# Fitting a nanobody to a nucleotidyltransferase family protein

How does a binder cover hydrophobic side chains without stranding the charges beside them? This site on a nucleotidyltransferase family protein from Desulfovibrionaceae poses that problem: aliphatic residues sit among carboxylates, which are costly to remove from water unless they find polar partners. Every structure and outcome here is computed, and none is measured.

Target: MINDGIAERHKKTLFKILADCPKVKQVILFGSRAMGSYTTQSDIDIALVGDELTLTDQTKILDAIEQTNIPQKVDIVLCRTISSDELLNHIEEFGVEWDVFVGVRG

Starting nanobody: DVQLQASGGGSVQAGGSLRLSCVASQNSSILLLGGWYRQVPGSQRERVALIIGDGIIYAGSVEGRFTISRDNAKNSIYLQMNNLKPEDSAVYYCRALLGRSYWGQGTQVTVSS

Numbering is sequential along each chain, not by an antibody scheme. In the starting model, the binder's CDR1 loop meets target strand residues K25, I28 and V49, CDR2 lies against helical residues around target L88, and CDR3 reaches target E97. Binder Y37, R47 and R95 converge on target E92. Each step mutates the incumbent, the best design so far.

## Step 1: G53A

Carrying G53A, the binder is predicted to bind far more weakly than the incumbent. CDR2's G53 only grazes target C79 and R80, and the mutant cannot be placed reliably. Glycine's small size or backbone freedom may matter here.

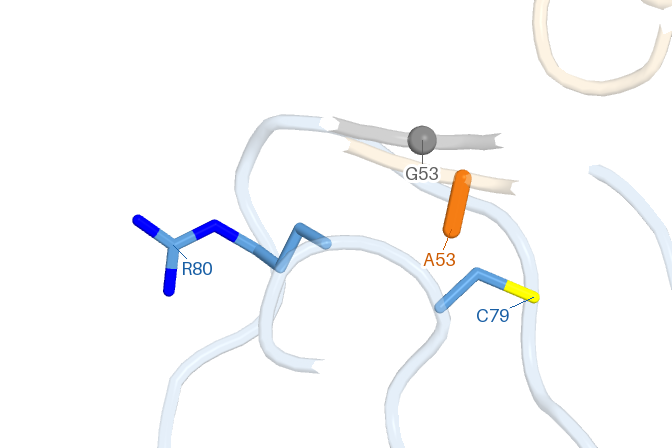
G53A laid onto the earlier pose near target C79 and R80, with the old side chain gray, the new orange and target residues blue. Each close-up shows one of several predicted models, with close polar atoms joined by dashes; the text follows the consensus of the predictions, so the two can differ.

## Step 2: S28G/G99E

The binder receives S28G/G99E, and predicted binding declines sharply. Binder S28 brushes target G106, while the backbone of CDR3's G99 hydrogen-bonds to target E97. The new glutamate might repel E97, but the pose is uncertain and neither mutation is isolated.

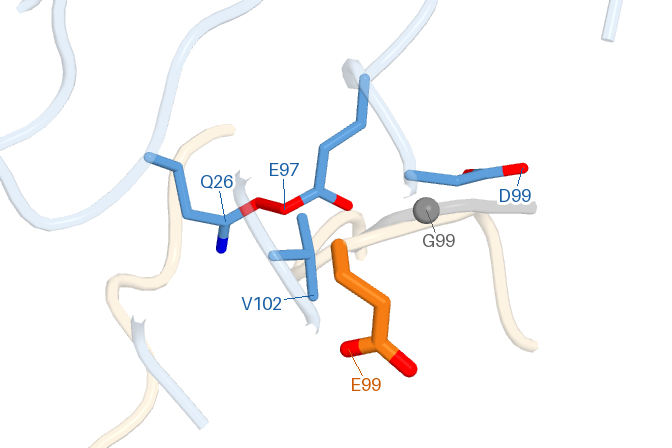
G99E laid onto the earlier pose, near target Q26, E97 and D99.

## Step 3: S28D/L98F

S28D/L98F is classed as reducing predicted affinity. CDR3's L98 rests against target Q26 and E97, where a rigid ring may fit poorly. Without a dependable pose, the new charge at binder position 28 is an equally possible cause.

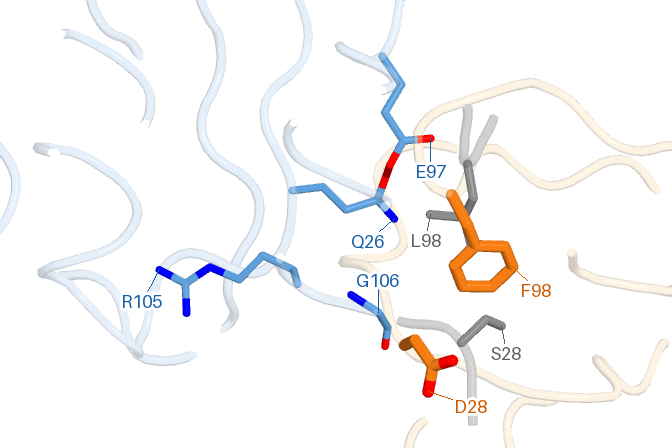
S28D/L98F laid onto the earlier pose, near target Q26, E97, R105 and G106.

## Step 4: S28V

With S28V alone, the modelled interaction is weaker than the incumbent's. The mutant's placement is unresolved, and this CDR1 serine's marginal contact with target G106 does not explain the loss.

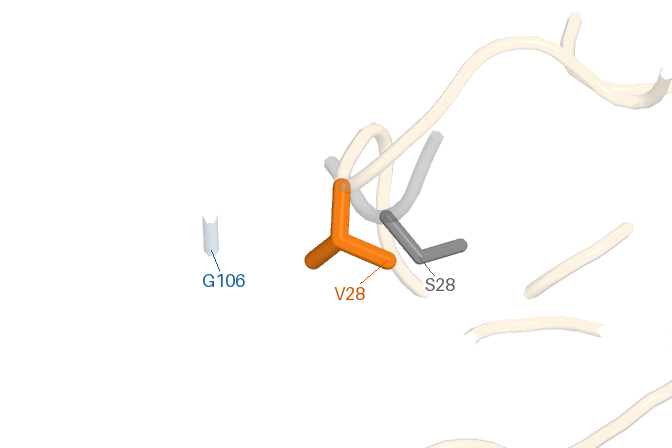
S28V laid onto the earlier pose, beside target G106.

## Step 5: I52L/L98I

Introducing I52L/L98I brings a decline in predicted binding. Binder I52 sits against target C79, L88 and I91, and binder L98 against target Q26 and E97. Both mutations keep size and hydrophobicity but move a branch, suggesting that shape matters, although the new contacts are uncertain.

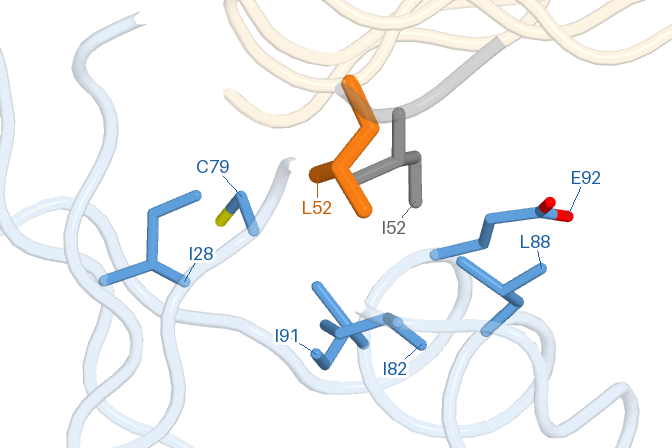
I52L among target C79, L88 and I91.

## Step 6: N27A/I57N

N27A/I57N is predicted to be affinity-reducing. Binder N27 hardly reaches target G106, whereas CDR2's I57 lies on target D85 and L88. A polar amide would plausibly cover that leucine less well, but no trustworthy pose confirms this.

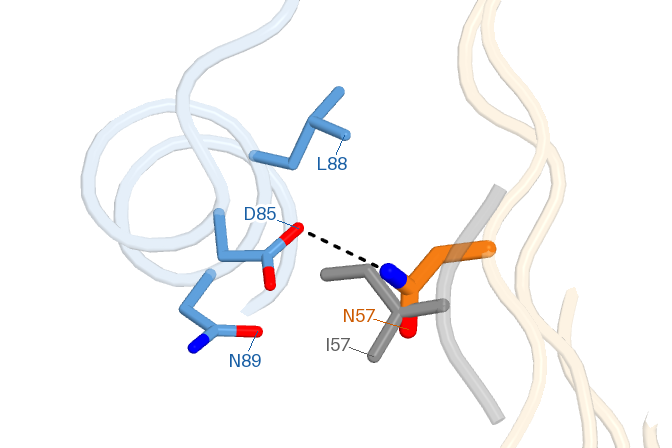
I57N near target D85, L88 and N89.

## Step 7: I52V

Carrying I52V, the binder forms a far weaker predicted interaction. Valine is one carbon shorter and may underfill the space among target C79, L88 and I91. This remains an inference, since the mutant has no well-defined placement.

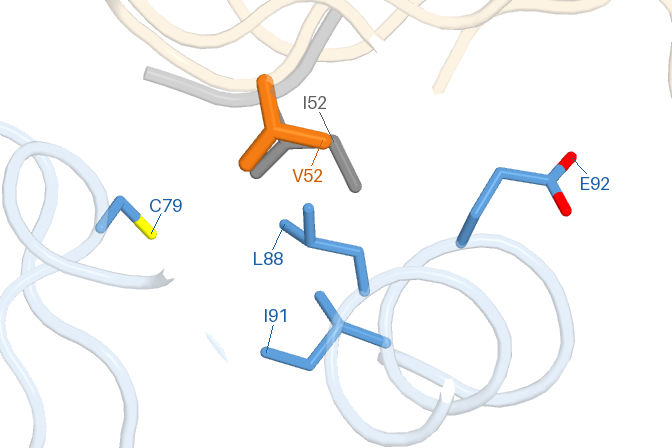
I52V near target C79, L88, I91 and E92.

## Step 8: G55Y/R95N

The change is G55Y/R95N, and computed binding declines. Binder G55 skims target I82 and L88, and binder R95 forms a salt bridge with target E92. The pair adds CDR2 bulk while shortening and neutralizing a CDR3 side chain, and the unreliable model cannot separate these effects.

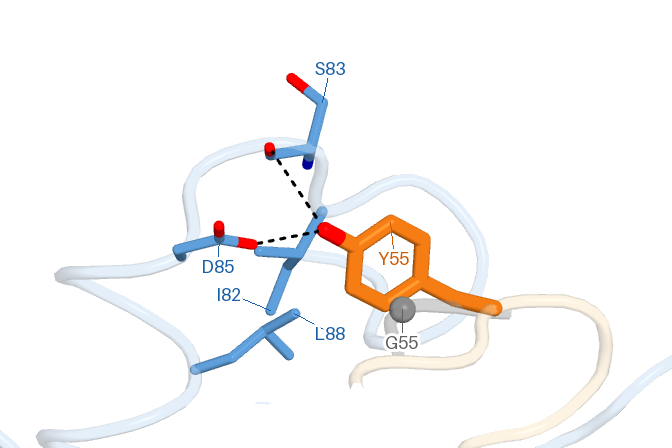
G55Y near target I82, D85 and L88.

## Step 9: L32I/L33V

L32I/L33V counts as lowering predicted affinity. Both CDR1 leucines touch target V49, and binder L33 also meets target I28. Side chains branched closer to the backbone may cover these strands less well, though their positions are unresolved.

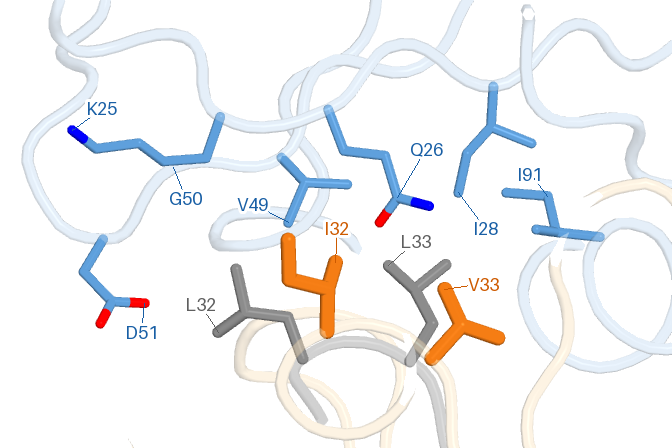
L32I/L33V near target K25, Q26, I28 and V49.

## Step 10: I52Y/I57L

With I52Y/I57L, the expected interaction is far weaker than the incumbent's. Both binder isoleucines contact target L88, and the mutant finds no convincing pose. All three replacements of binder I52 accompany losses, suggesting a shape-specific fit, though only valine is tested alone.

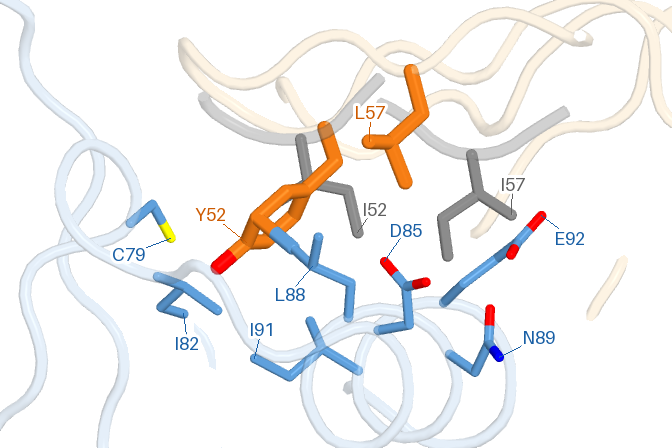
I52Y/I57L near target C79, D85, L88 and I91.

## Step 11: G99Y

The mutation G99Y causes a steep decline in predicted binding. Binder G99 engages target E97 through its backbone, and a bulky ring may obstruct that approach or reshape CDR3. The model is too uncertain to say which.

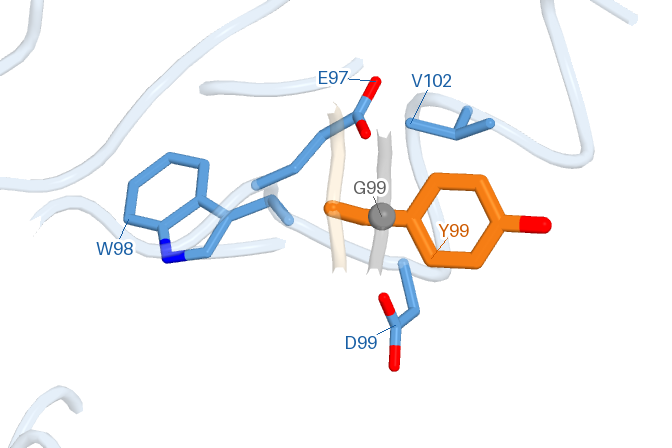
G99Y laid onto the earlier pose, near target E97, W98 and D99.

## Step 12: L31I/G55R

L31I/G55R is predicted to be strongly affinity-enhancing and replaces the starting design as incumbent. Where glycine offered little, binder R55 hydrogen-bonds to the backbone of target C79 and I82 and leans on target R80. Arginine's long reach and multiple donors suit exposed carbonyls. Binder position 31 has no stable contact before or after, so R55 is the likelier contributor, though it is not isolated.

The pose also shifts. Binder R47 gains a salt bridge to target D85, binder L32 and L33 leave target V49 and gain Q26 and E92 respectively, and binder I52 loses target L88.

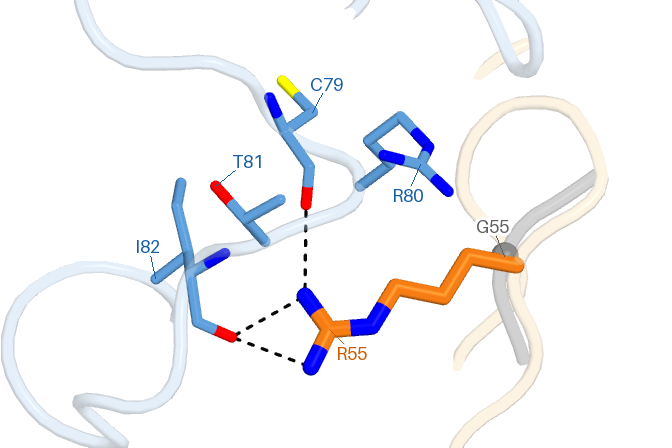
G55R near target C79, R80 and I82, with the old binder laid onto the new pose.

## Step 13: D54E/I56L

Carrying D54E/I56L, the binder roughly matches the incumbent in predicted strength, so neither mutation is kept. Binder E54 adds a backbone hydrogen bond to target D51 but, like the aspartate, holds a negative charge near it. Binder position 56 makes no lasting contact either way.

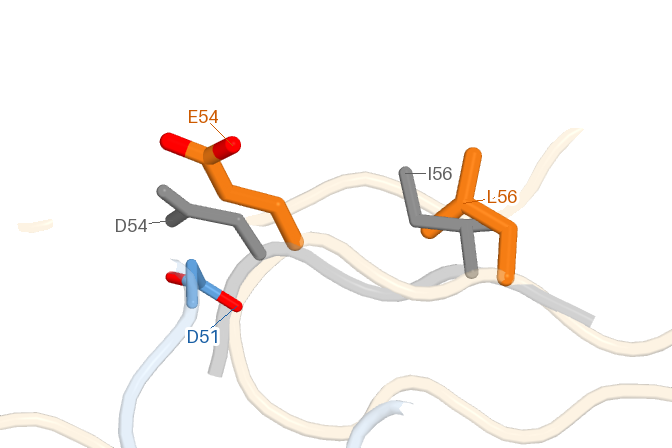
D54E/I56L with target D51.

## Step 14: L50M/G99A

The binder receives L50M/G99A, and predicted binding declines. Binder L50 touches target L88 and E92, whereas methionine keeps only E92. Binder A99 retains the backbone-to-backbone bond with target E97 but loses glycine's second hydrogen bond, and binder S101 stops packing against target E93. Either mutation could be responsible.

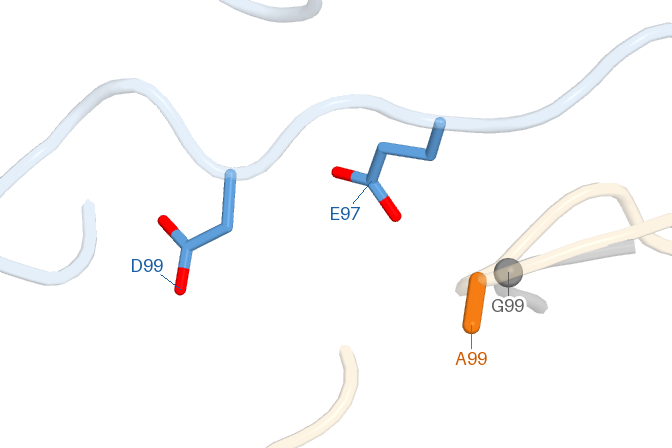
G99A near target E97 and D99.

## Step 15: G53A/S101N

G53A/S101N is classed as greatly reducing predicted affinity. In the incumbent, binder G53 grazes target V49, while binder S101 bonds to the backbone of target E92 and touches E93. The mutant's contacts cannot be established, but step 1 suggests that G53A could account for the loss.

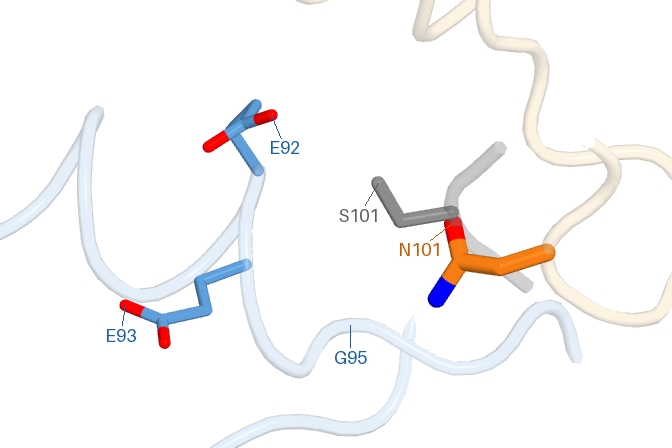
S101N near target E92, E93 and G95.

## Step 16: S29G/L32Y

With S29G/L32Y, the modelled interaction is stronger, and both mutations join the incumbent. Binder Y32 keeps leucine's contacts with target K25 and Q26 and also reaches V49, probably because a broad ring spans more strand surface. Binder position 29 has no persistent contact in either form, although glycine could help the loop adjust.

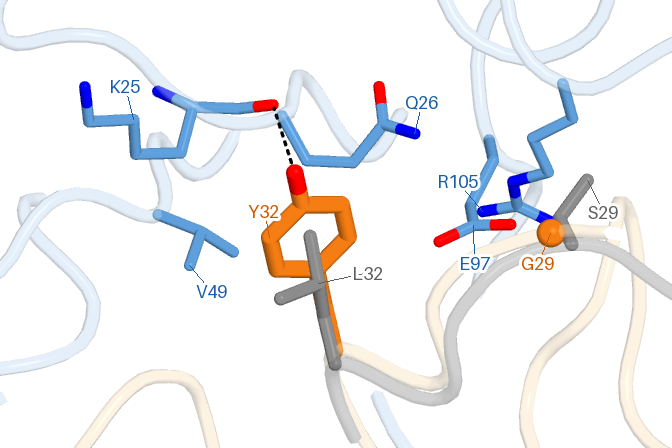
S29G/L32Y near target K25, Q26 and V49.

## Step 17: G34A

Introducing G34A improves predicted binding, giving a new incumbent. Neither residue at this CDR1 position steadily touches the target, and binder R95 loses contact with target E93, so contacts do not explain the gain. Alanine may stiffen the binder's backbone.

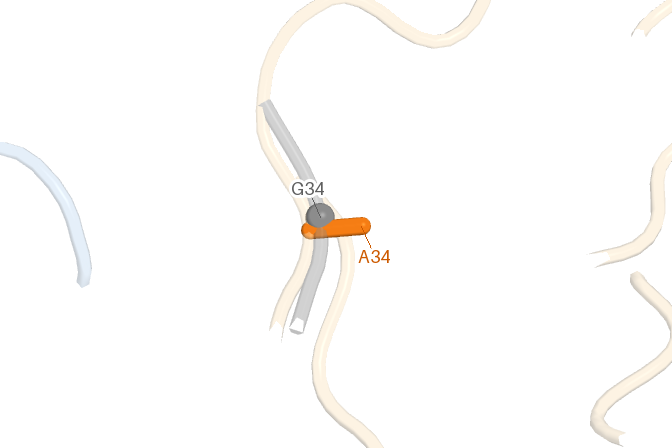
G34A, with no target residue close enough to draw.

## Step 18: R55Y/R95M

R55Y/R95M is predicted to be affinity-enhancing and is carried forward. Binder Y55 keeps the hydrogen bond to target I82's backbone and the contact with R80, while packing replaces the bond to C79. Binder M95 still lies against target E92 but gives up the salt bridge, perhaps affordable because binder R47 supplies another.

Packing also redistributes: binder Y37 gains target E92, and binder R47 and L50 gain target L88, while binder L33 and L50 lose E92 and binder L97 loses target G95. Y55 accompanies a loss in step 8, so its partner at position 95 or the intervening mutations probably matter.

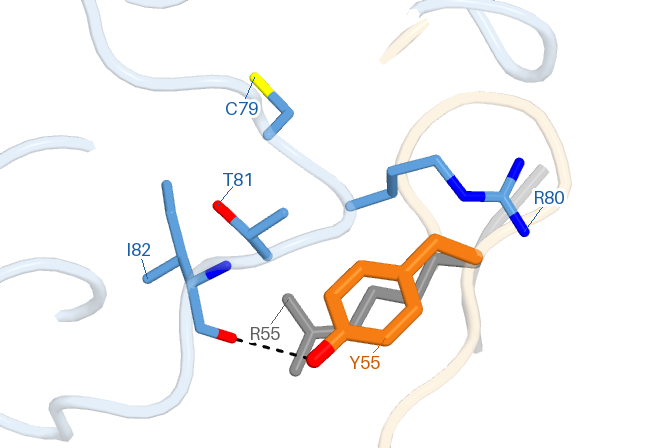
R55Y near target C79, R80 and I82.

## Step 19: I30N

Carrying I30N, the binder about matches the incumbent's predicted binding, and the mutation is not retained. Neither side chain at this CDR1 position holds a target contact, and binder L97 regains target G95 without evident benefit.

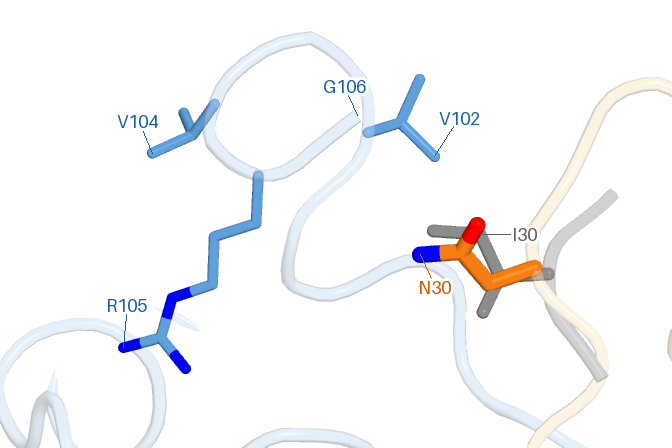
I30N with target V102, V104, R105 and G106.

## What this target wants

The best design, from step 18, carries S29G/L31I/L32Y/G34A/G55Y/R95M. Its interface is confidently modelled, and it is predicted to bind far better than the start.

Final nanobody: DVQLQASGGGSVQAGGSLRLSCVASQNSGIIYLAGWYRQVPGSQRERVALIIGDYIIYAGSVEGRFTISRDNAKNSIYLQMNNLKPEDSAVYYCMALLGRSYWGQGTQVTVSS

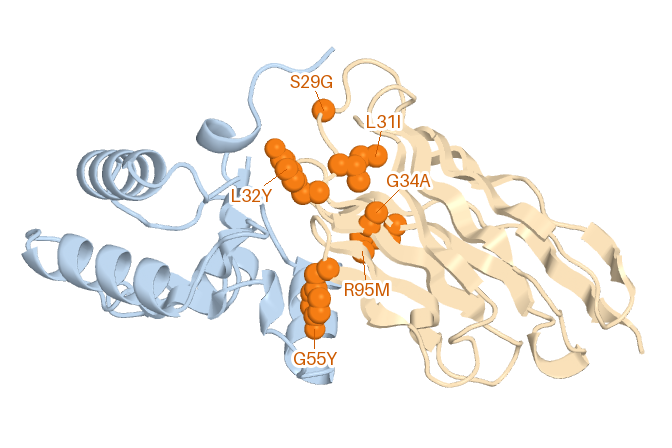
The final complex, with the target pale blue, the binder pale orange and side chains that differ from the start as orange spheres.

The predictions favor polar partners for the target's acidic helix. Binder framework residue R47 pairs with target D85 and E92 and bonds to N89, while binder Y37 bonds to E92, although neither position is tested by mutation. Hydrophobic side chains fill in nearby: binder L50 and I57 on target L88, binder M95 on target E92, and binder L97 on target I28 and E97.

They also favor reach, with an aromatic ring at binder position 32 across target K25, Q26 and V49, and a large hydrogen-bond donor at binder position 55 facing target I82's backbone. Both gains come in paired mutations, and the second appears to depend on context. Alanine at binder position 34 helps without direct contact.

Finally, the predictions favor keeping binder I52 against target V49 and C79, glycine at binder positions 53 and 99, and binder S101 against the backbone of target E92 and E93. The clearest things to avoid are enlarging those two glycines and reshaping I52: even one carbon added at position 53 or removed at 52 carries a large predicted cost.